Reading a minibinder interface through its substitutions

The target is a NUDIX domain-containing protein from Cytophagales.

Target sequence: MEESVQNIYGHRLRIRACGICIEDNTILMVNHLGITPHHFWAPPGGGIEFGESAPDCLIREFKEETGLDIEVCDFLFGCEFMKHPLHAIELFFQVKMVGGVLKKGTDPESGEDQIIKDVAFIGWKQLDELKSEEIHGIFQIPKEKCEISQLRGYFKL

Starting minibinder: GLRYRIRITDEETGNMIIAYLSPDEARENAARYAAETSIHASGEEEINASAARQILDERLREKYGDDEERRARARARFTHAVTVD

All structures and binding effects here are model predictions, and experiments might show something different.

What does M16->I do in the binder's second strand? Predicted affinity falls sharply. In the starting design, M16 rests against the target's T26 and makes a backbone hydrogen bond with the target's F121. Isoleucine branches close to the backbone and may fit this pairing poorly, though the variant has no reliable bound structure to inspect. The parent, meaning the best design so far, remains the starting sequence.

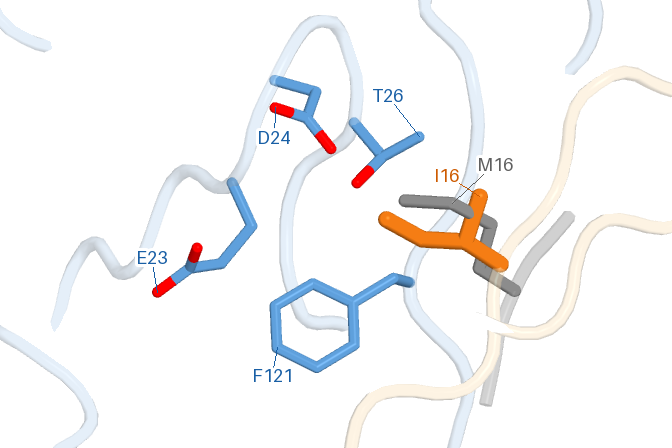
M16->I is shown with the old side chain in gray, the new one in orange, and target residues E23, D24, T26 and F121 in blue. These views use one predicted model apiece and draw its polar contacts as dashes; the text goes by what most predictions agree on, which may be fewer bonds.

How does R5->W + M16->T fare? The pair is predicted to be very damaging, and the binder cannot be placed with confidence. Tryptophan removes the first-strand charge that formed salt bridges with the target's E23 and D24, while threonine shortens the side chain beside the target's T26. Either substitution could be responsible.

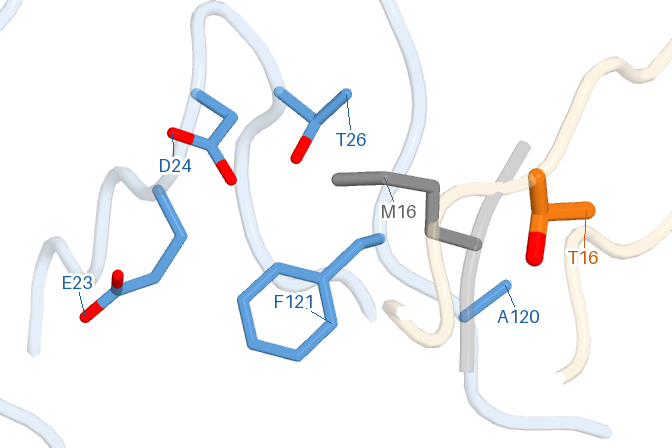
M16->T is shown near target residues E23, D24, T26 and F121.

What about A19->L, further along the second strand? It is predicted to weaken binding greatly. The parent's A19 sets its methyl group against the target's V101, and the leucine variant finds no convincing way to dock, which suggests there is little spare room here.

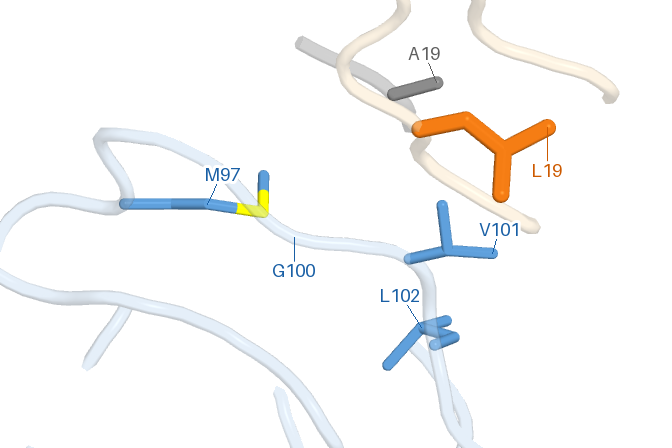
A19->L appears beside target residues M97, G100, V101 and L102.

What happens with N15->L in the same strand? Predicted affinity falls steeply. The binder's N15 lies against the target's I122 and hydrogen-bonds to the backbone of neighboring G123. Leucine cannot make that bond, which may matter in this parent, but the modelled complex is too uncertain to tell.

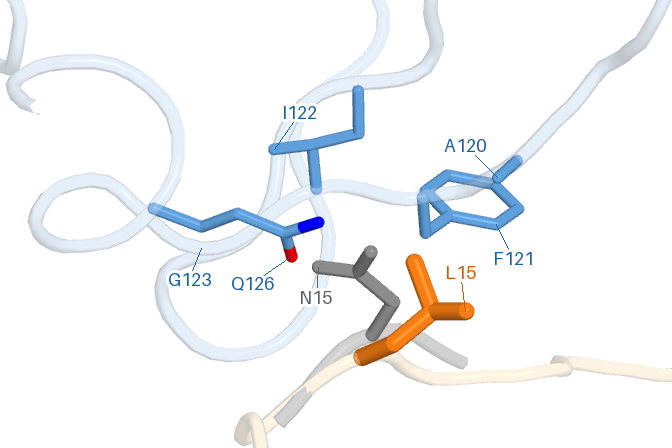
N15->L is drawn with target residues A120, I122, G123 and Q126.

How does the second strand respond to I18->A? Predicted affinity rises sharply, and this variant becomes the parent. Isoleucine touched the target's E23, M97 and F121. Alanine gives up E23 but keeps the others, along with the backbone hydrogen bond to the target's L102. The binder's R5 and R7 now lean on the target's E23 and D24 respectively, while some packing against the target's T26 and K104 disappears. The smaller side chain probably lets the strand seat more comfortably.

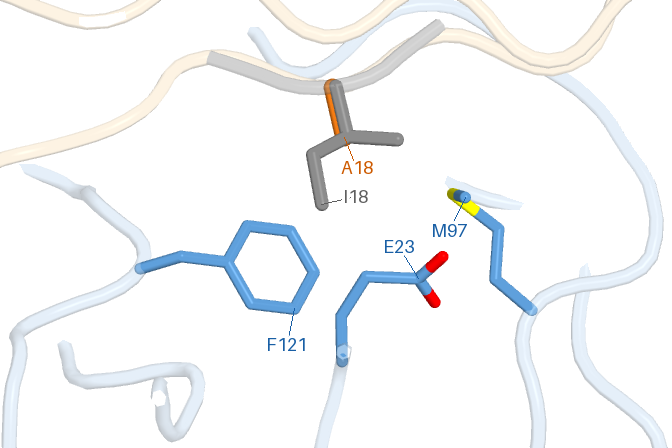
I18->A is shown among target residues E23, M97 and F121.

What does A19->V do to this new parent? The substitution is predicted to be very harmful. Alanine's contact with the target's V101 gives way to a complex with no dependable arrangement. Valine is smaller than leucine, so even modest extra bulk seems to be too much here.

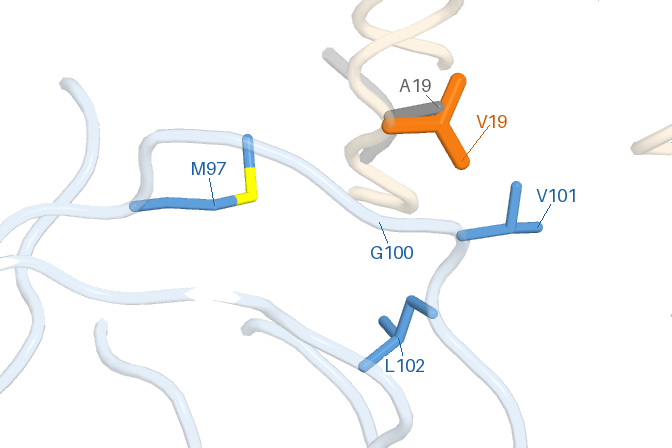
A19->V appears with target residues M97, G100, V101 and L102.

What comes of R5->K + M16->D? Predicted affinity falls, so the parent stays. Lysine keeps the salt bridge to the target's E23 but loses arginine's packing there. Aspartate keeps the backbone bond to the target's F121 but loses methionine's packing against E23 and F121. The binder's R7 also loses contacts with the target's E23 and D24. A negative charge near that acidic patch is a plausible cause, though the substitutions are not tested separately.

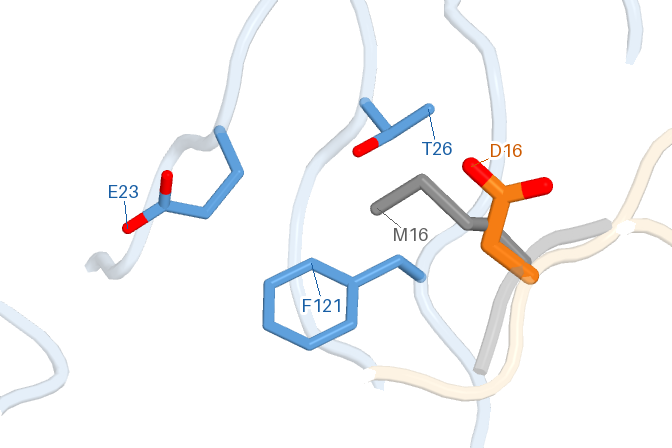
M16->D is drawn beside target residues E23, T26 and F121.

How about A18->R + Y20->M? Together they are predicted to weaken binding severely, leaving no trustworthy bound structure. In the parent, A18 nestles against the target's M97 and F121, and Y20 covers the target's M97, V98 and G99. A long, charged arginine may well crowd a spot where alanine outperforms isoleucine, but methionine could share the blame.

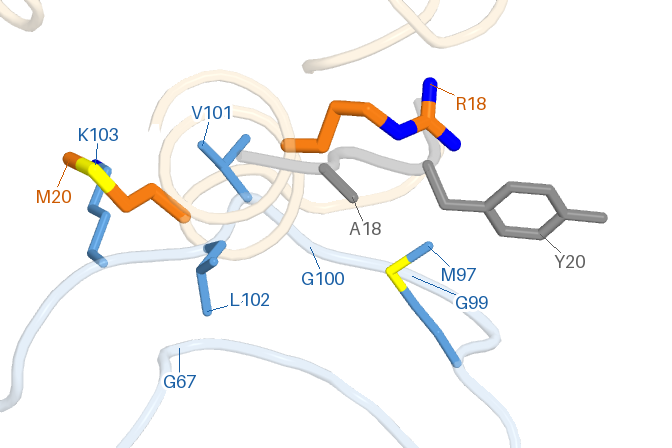
A18->R + Y20->M is overlaid on the parent's pose, with target residues including M97, G99, V101 and L102.

What does N15->L do with A18 in place? It is predicted to be tolerated, with about the same result as the parent, and is not kept. In this comparison asparagine only rests on the target's I122. Leucine does so too and reaches the target's A120, while the binder's R5 loses its packing against the target's E23. The same substitution can evidently behave very differently in different parents.

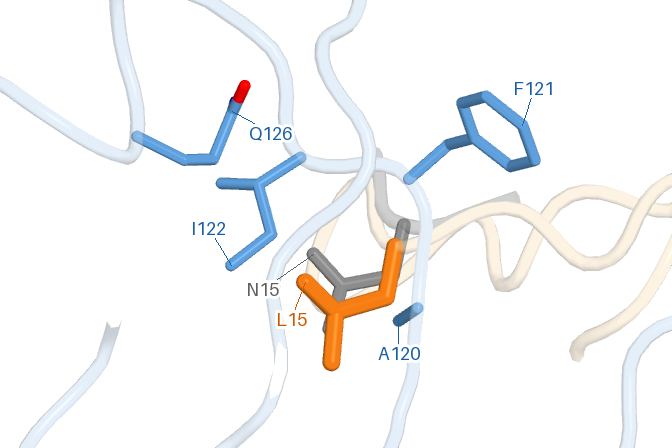
N15->L is shown with target residues A120, F121, I122 and Q126.

What is the effect of E62->D + A81->R, in the second helix and third strand? The pair is predicted to be advantageous, and both substitutions are carried forward. The shorter aspartate gives up a salt bridge with the target's K104 and only grazes adjacent K103. Arginine forms a salt bridge with the target's D24, where alanine had no lasting contact. Elsewhere, the binder's T13 gains packing against the target's Q126, and its R5 loses packing against the target's E23. The new salt bridge is an appealing explanation, but no variant isolates it.

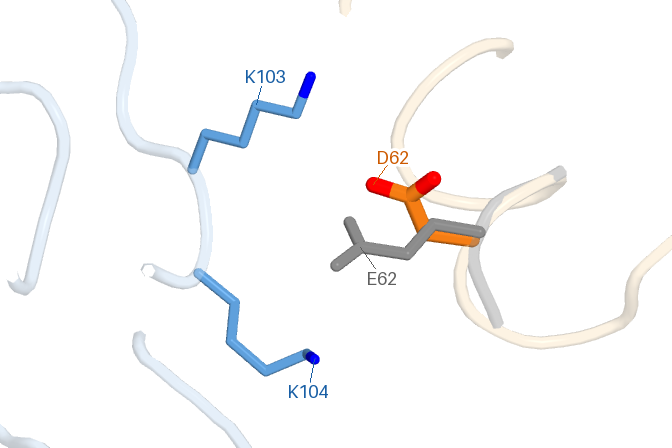
E62->D appears next to target residues K103 and K104.

Where does T13->N + R59->L lead? Predicted affinity falls, and neither substitution is kept. In the binder's loop, asparagine trades threonine's packing on the target's Q126 for a backbone hydrogen bond to it. In the second helix, R59 had a salt bridge with the target's D118 and a hydrogen bond to the backbone of the target's V119, whereas leucine makes no consistent contact. Losing those polar links is the likelier cause.

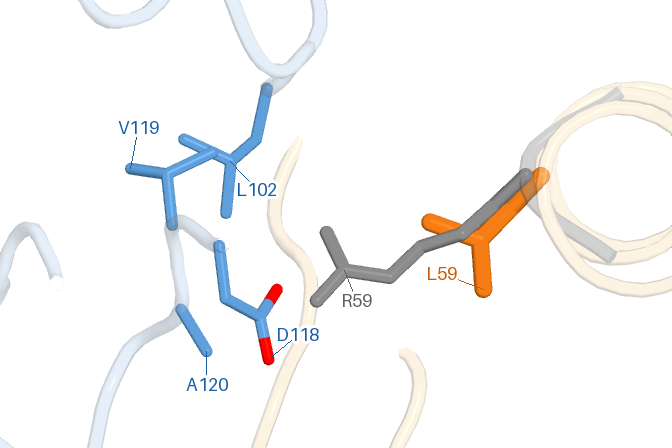
R59->L is drawn with target residues L102, D118, V119 and A120.

What follows from N15->T + Y20->Q? Predicted affinity is essentially unchanged, and the parent stays. Threonine leaves the target's I122 and G123 to hydrogen-bond with its Q126, which loses packing from the binder's T13. Glutamine keeps the backbone bond to the target's G100 and still touches V98 and G99, but no longer M97. The binder's R5 gains a hydrogen bond to that methionine's backbone, so gains and losses may cancel.

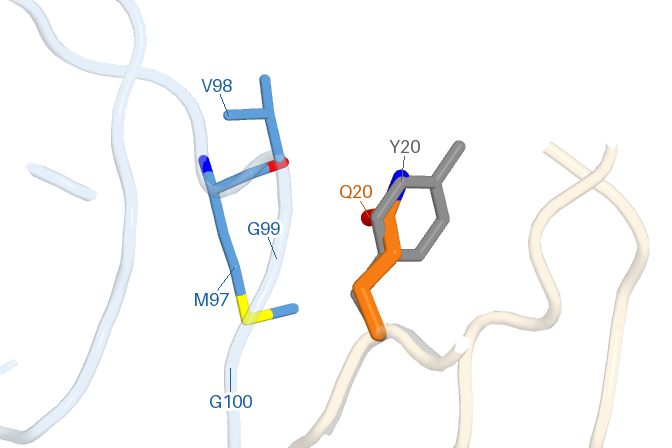
Y20->Q is shown along target residues M97, V98, G99 and G100.

And Y20->V on its own? It is predicted to strengthen binding, and the variant becomes the parent. Valine preserves tyrosine's contacts with the target's M97, V98 and G99 and the backbone bond to G100. Meanwhile, the binder's R5 gains packing against the target's E23 and a hydrogen bond to the backbone of M97. The aromatic ring appears dispensable, and valine's preference for strands may help hold the pairing in shape.

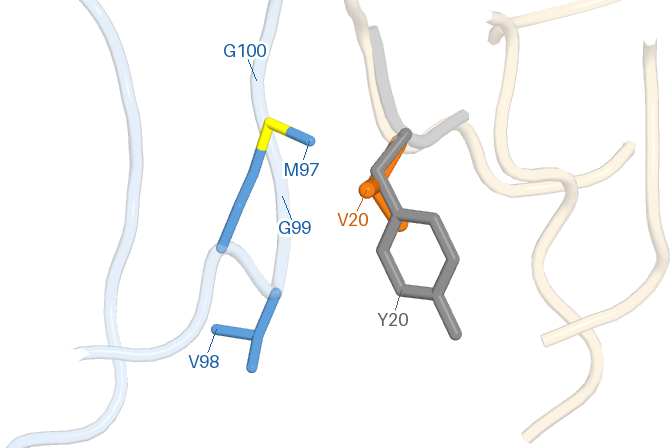
Y20->V appears alongside target residues M97, V98, G99 and G100.

What does R3->M do, in the loop before the first strand? It is predicted to be harmless but brings no clear gain, so it is not kept. Arginine and methionine both merely brush the target's V98, which fits a position at the fringe of the interface.

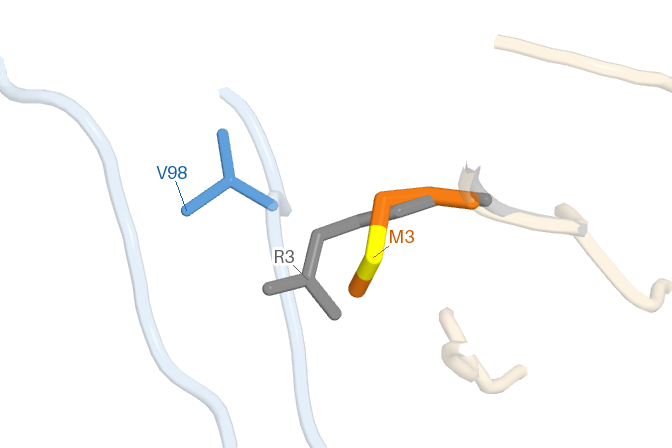
R3->M is shown near target residue V98.

How does the current parent take A19->L? Predicted affinity falls a long way. This time the variant does dock, with leucine touching the target's V101 just as alanine does. The contacts alone do not explain the loss, though crowding would fit every substitution tried at this position.

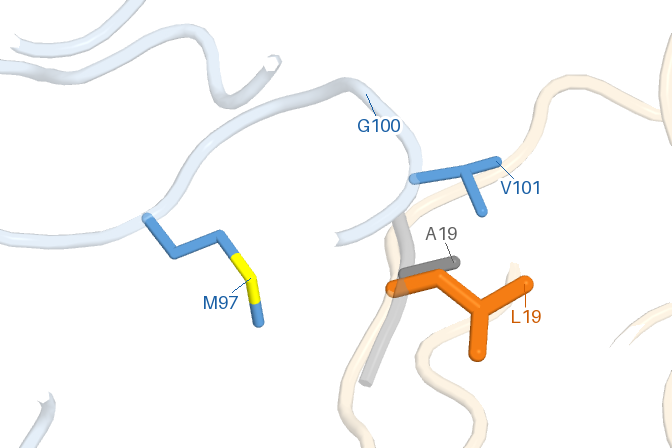
A19->L is drawn with target residues M97, G100 and V101.

What about R7->I in the first strand? Predicted affinity holds about level, and the parent is retained. Isoleucine replaces salt bridges to the target's E23 and D24 with simple packing against E23. The binder's M16 picks up contact with the target's T26, while its R5 loses packing against the target's E23. Perhaps the binder's R5 and R81 supply enough positive charge for this patch.

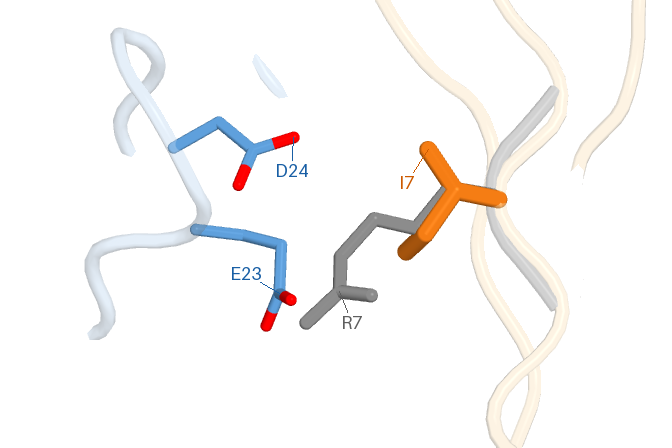
R7->I appears beside target residues E23 and D24.

What does G14->R do at the start of the second strand? It is predicted to be highly damaging, with no credible docked arrangement. The parent's glycine only skims the target's T26 and G123. Arginine may lack room there, or the binder's backbone may need glycine's flexibility as it leaves the loop.

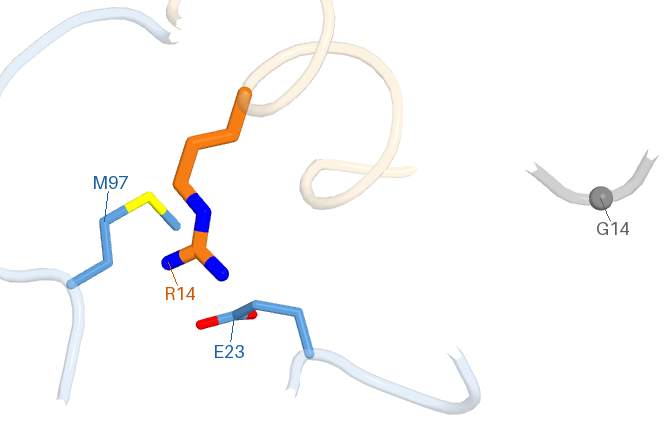
G14->R is overlaid on the parent's pose, with target residues E23 and M97.

How does N15->Y compare with the parent? Predicted affinity barely moves, and the substitution is not kept. Tyrosine retains contact with the target's I122, extends over its A120 and D118, and hydrogen-bonds to D118, but drops the bond to the target's G123. The binder's T13 and R59 gain hydrogen bonds, while its R5 and T13 lose packing. A broader footprint does not necessarily improve predicted binding.

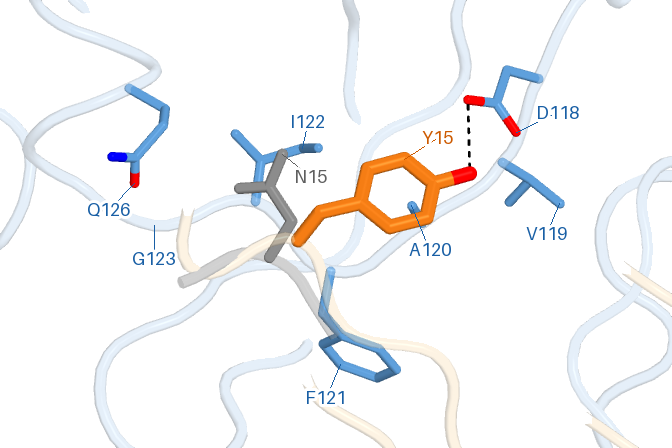
N15->Y is shown with target residues D118, A120, I122 and G123.

The best design overall carries I18->A + Y20->V + E62->D + A81->R. Its predicted affinity is far above that of the start, and its interface is modelled with confidence.

Final minibinder: GLRYRIRITDEETGNMIAAVLSPDEARENAARYAAETSIHASGEEEINASAARQILDERLRDKYGDDEERRARARARFTHRVTVD

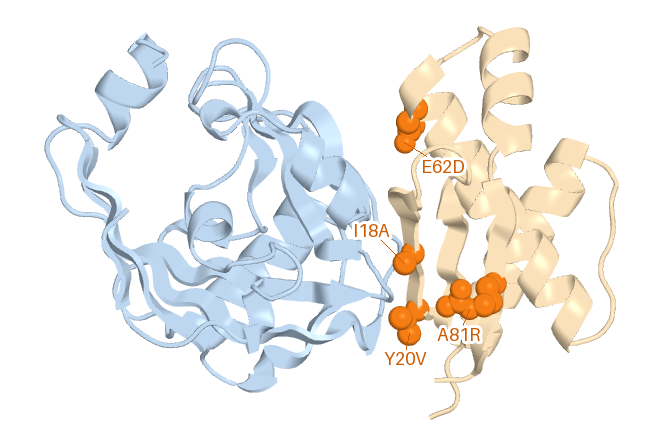
The whole final complex shows the target in pale blue and the binder in pale orange, with side chains that differ from the start as orange spheres.

For this target, the predictions favor a binder strand whose backbone pairs with the target's F121, L102 and G100 through positions 16, 18 and 20. Along that strand they prefer glycine at 14, methionine at 16, alanine at 18 and 19, and a compact valine at 20. Around it, they favor arginines facing the target's acids: the binder's R5, R7 and R81 toward E23 and D24, and its R59 toward D118. The binder's I55 adds a hydrophobic contact with the target's V101.

Binder positions 3 and 7 tolerate the hydrophobic replacements tried, and position 15 accepts varied side chains once A18 is present. The predictions argue against extra bulk at 14, 18 or 19, against branched or acidic residues at 16, and against removing the charge at 5 or 59, although several of these warnings rest on paired substitutions.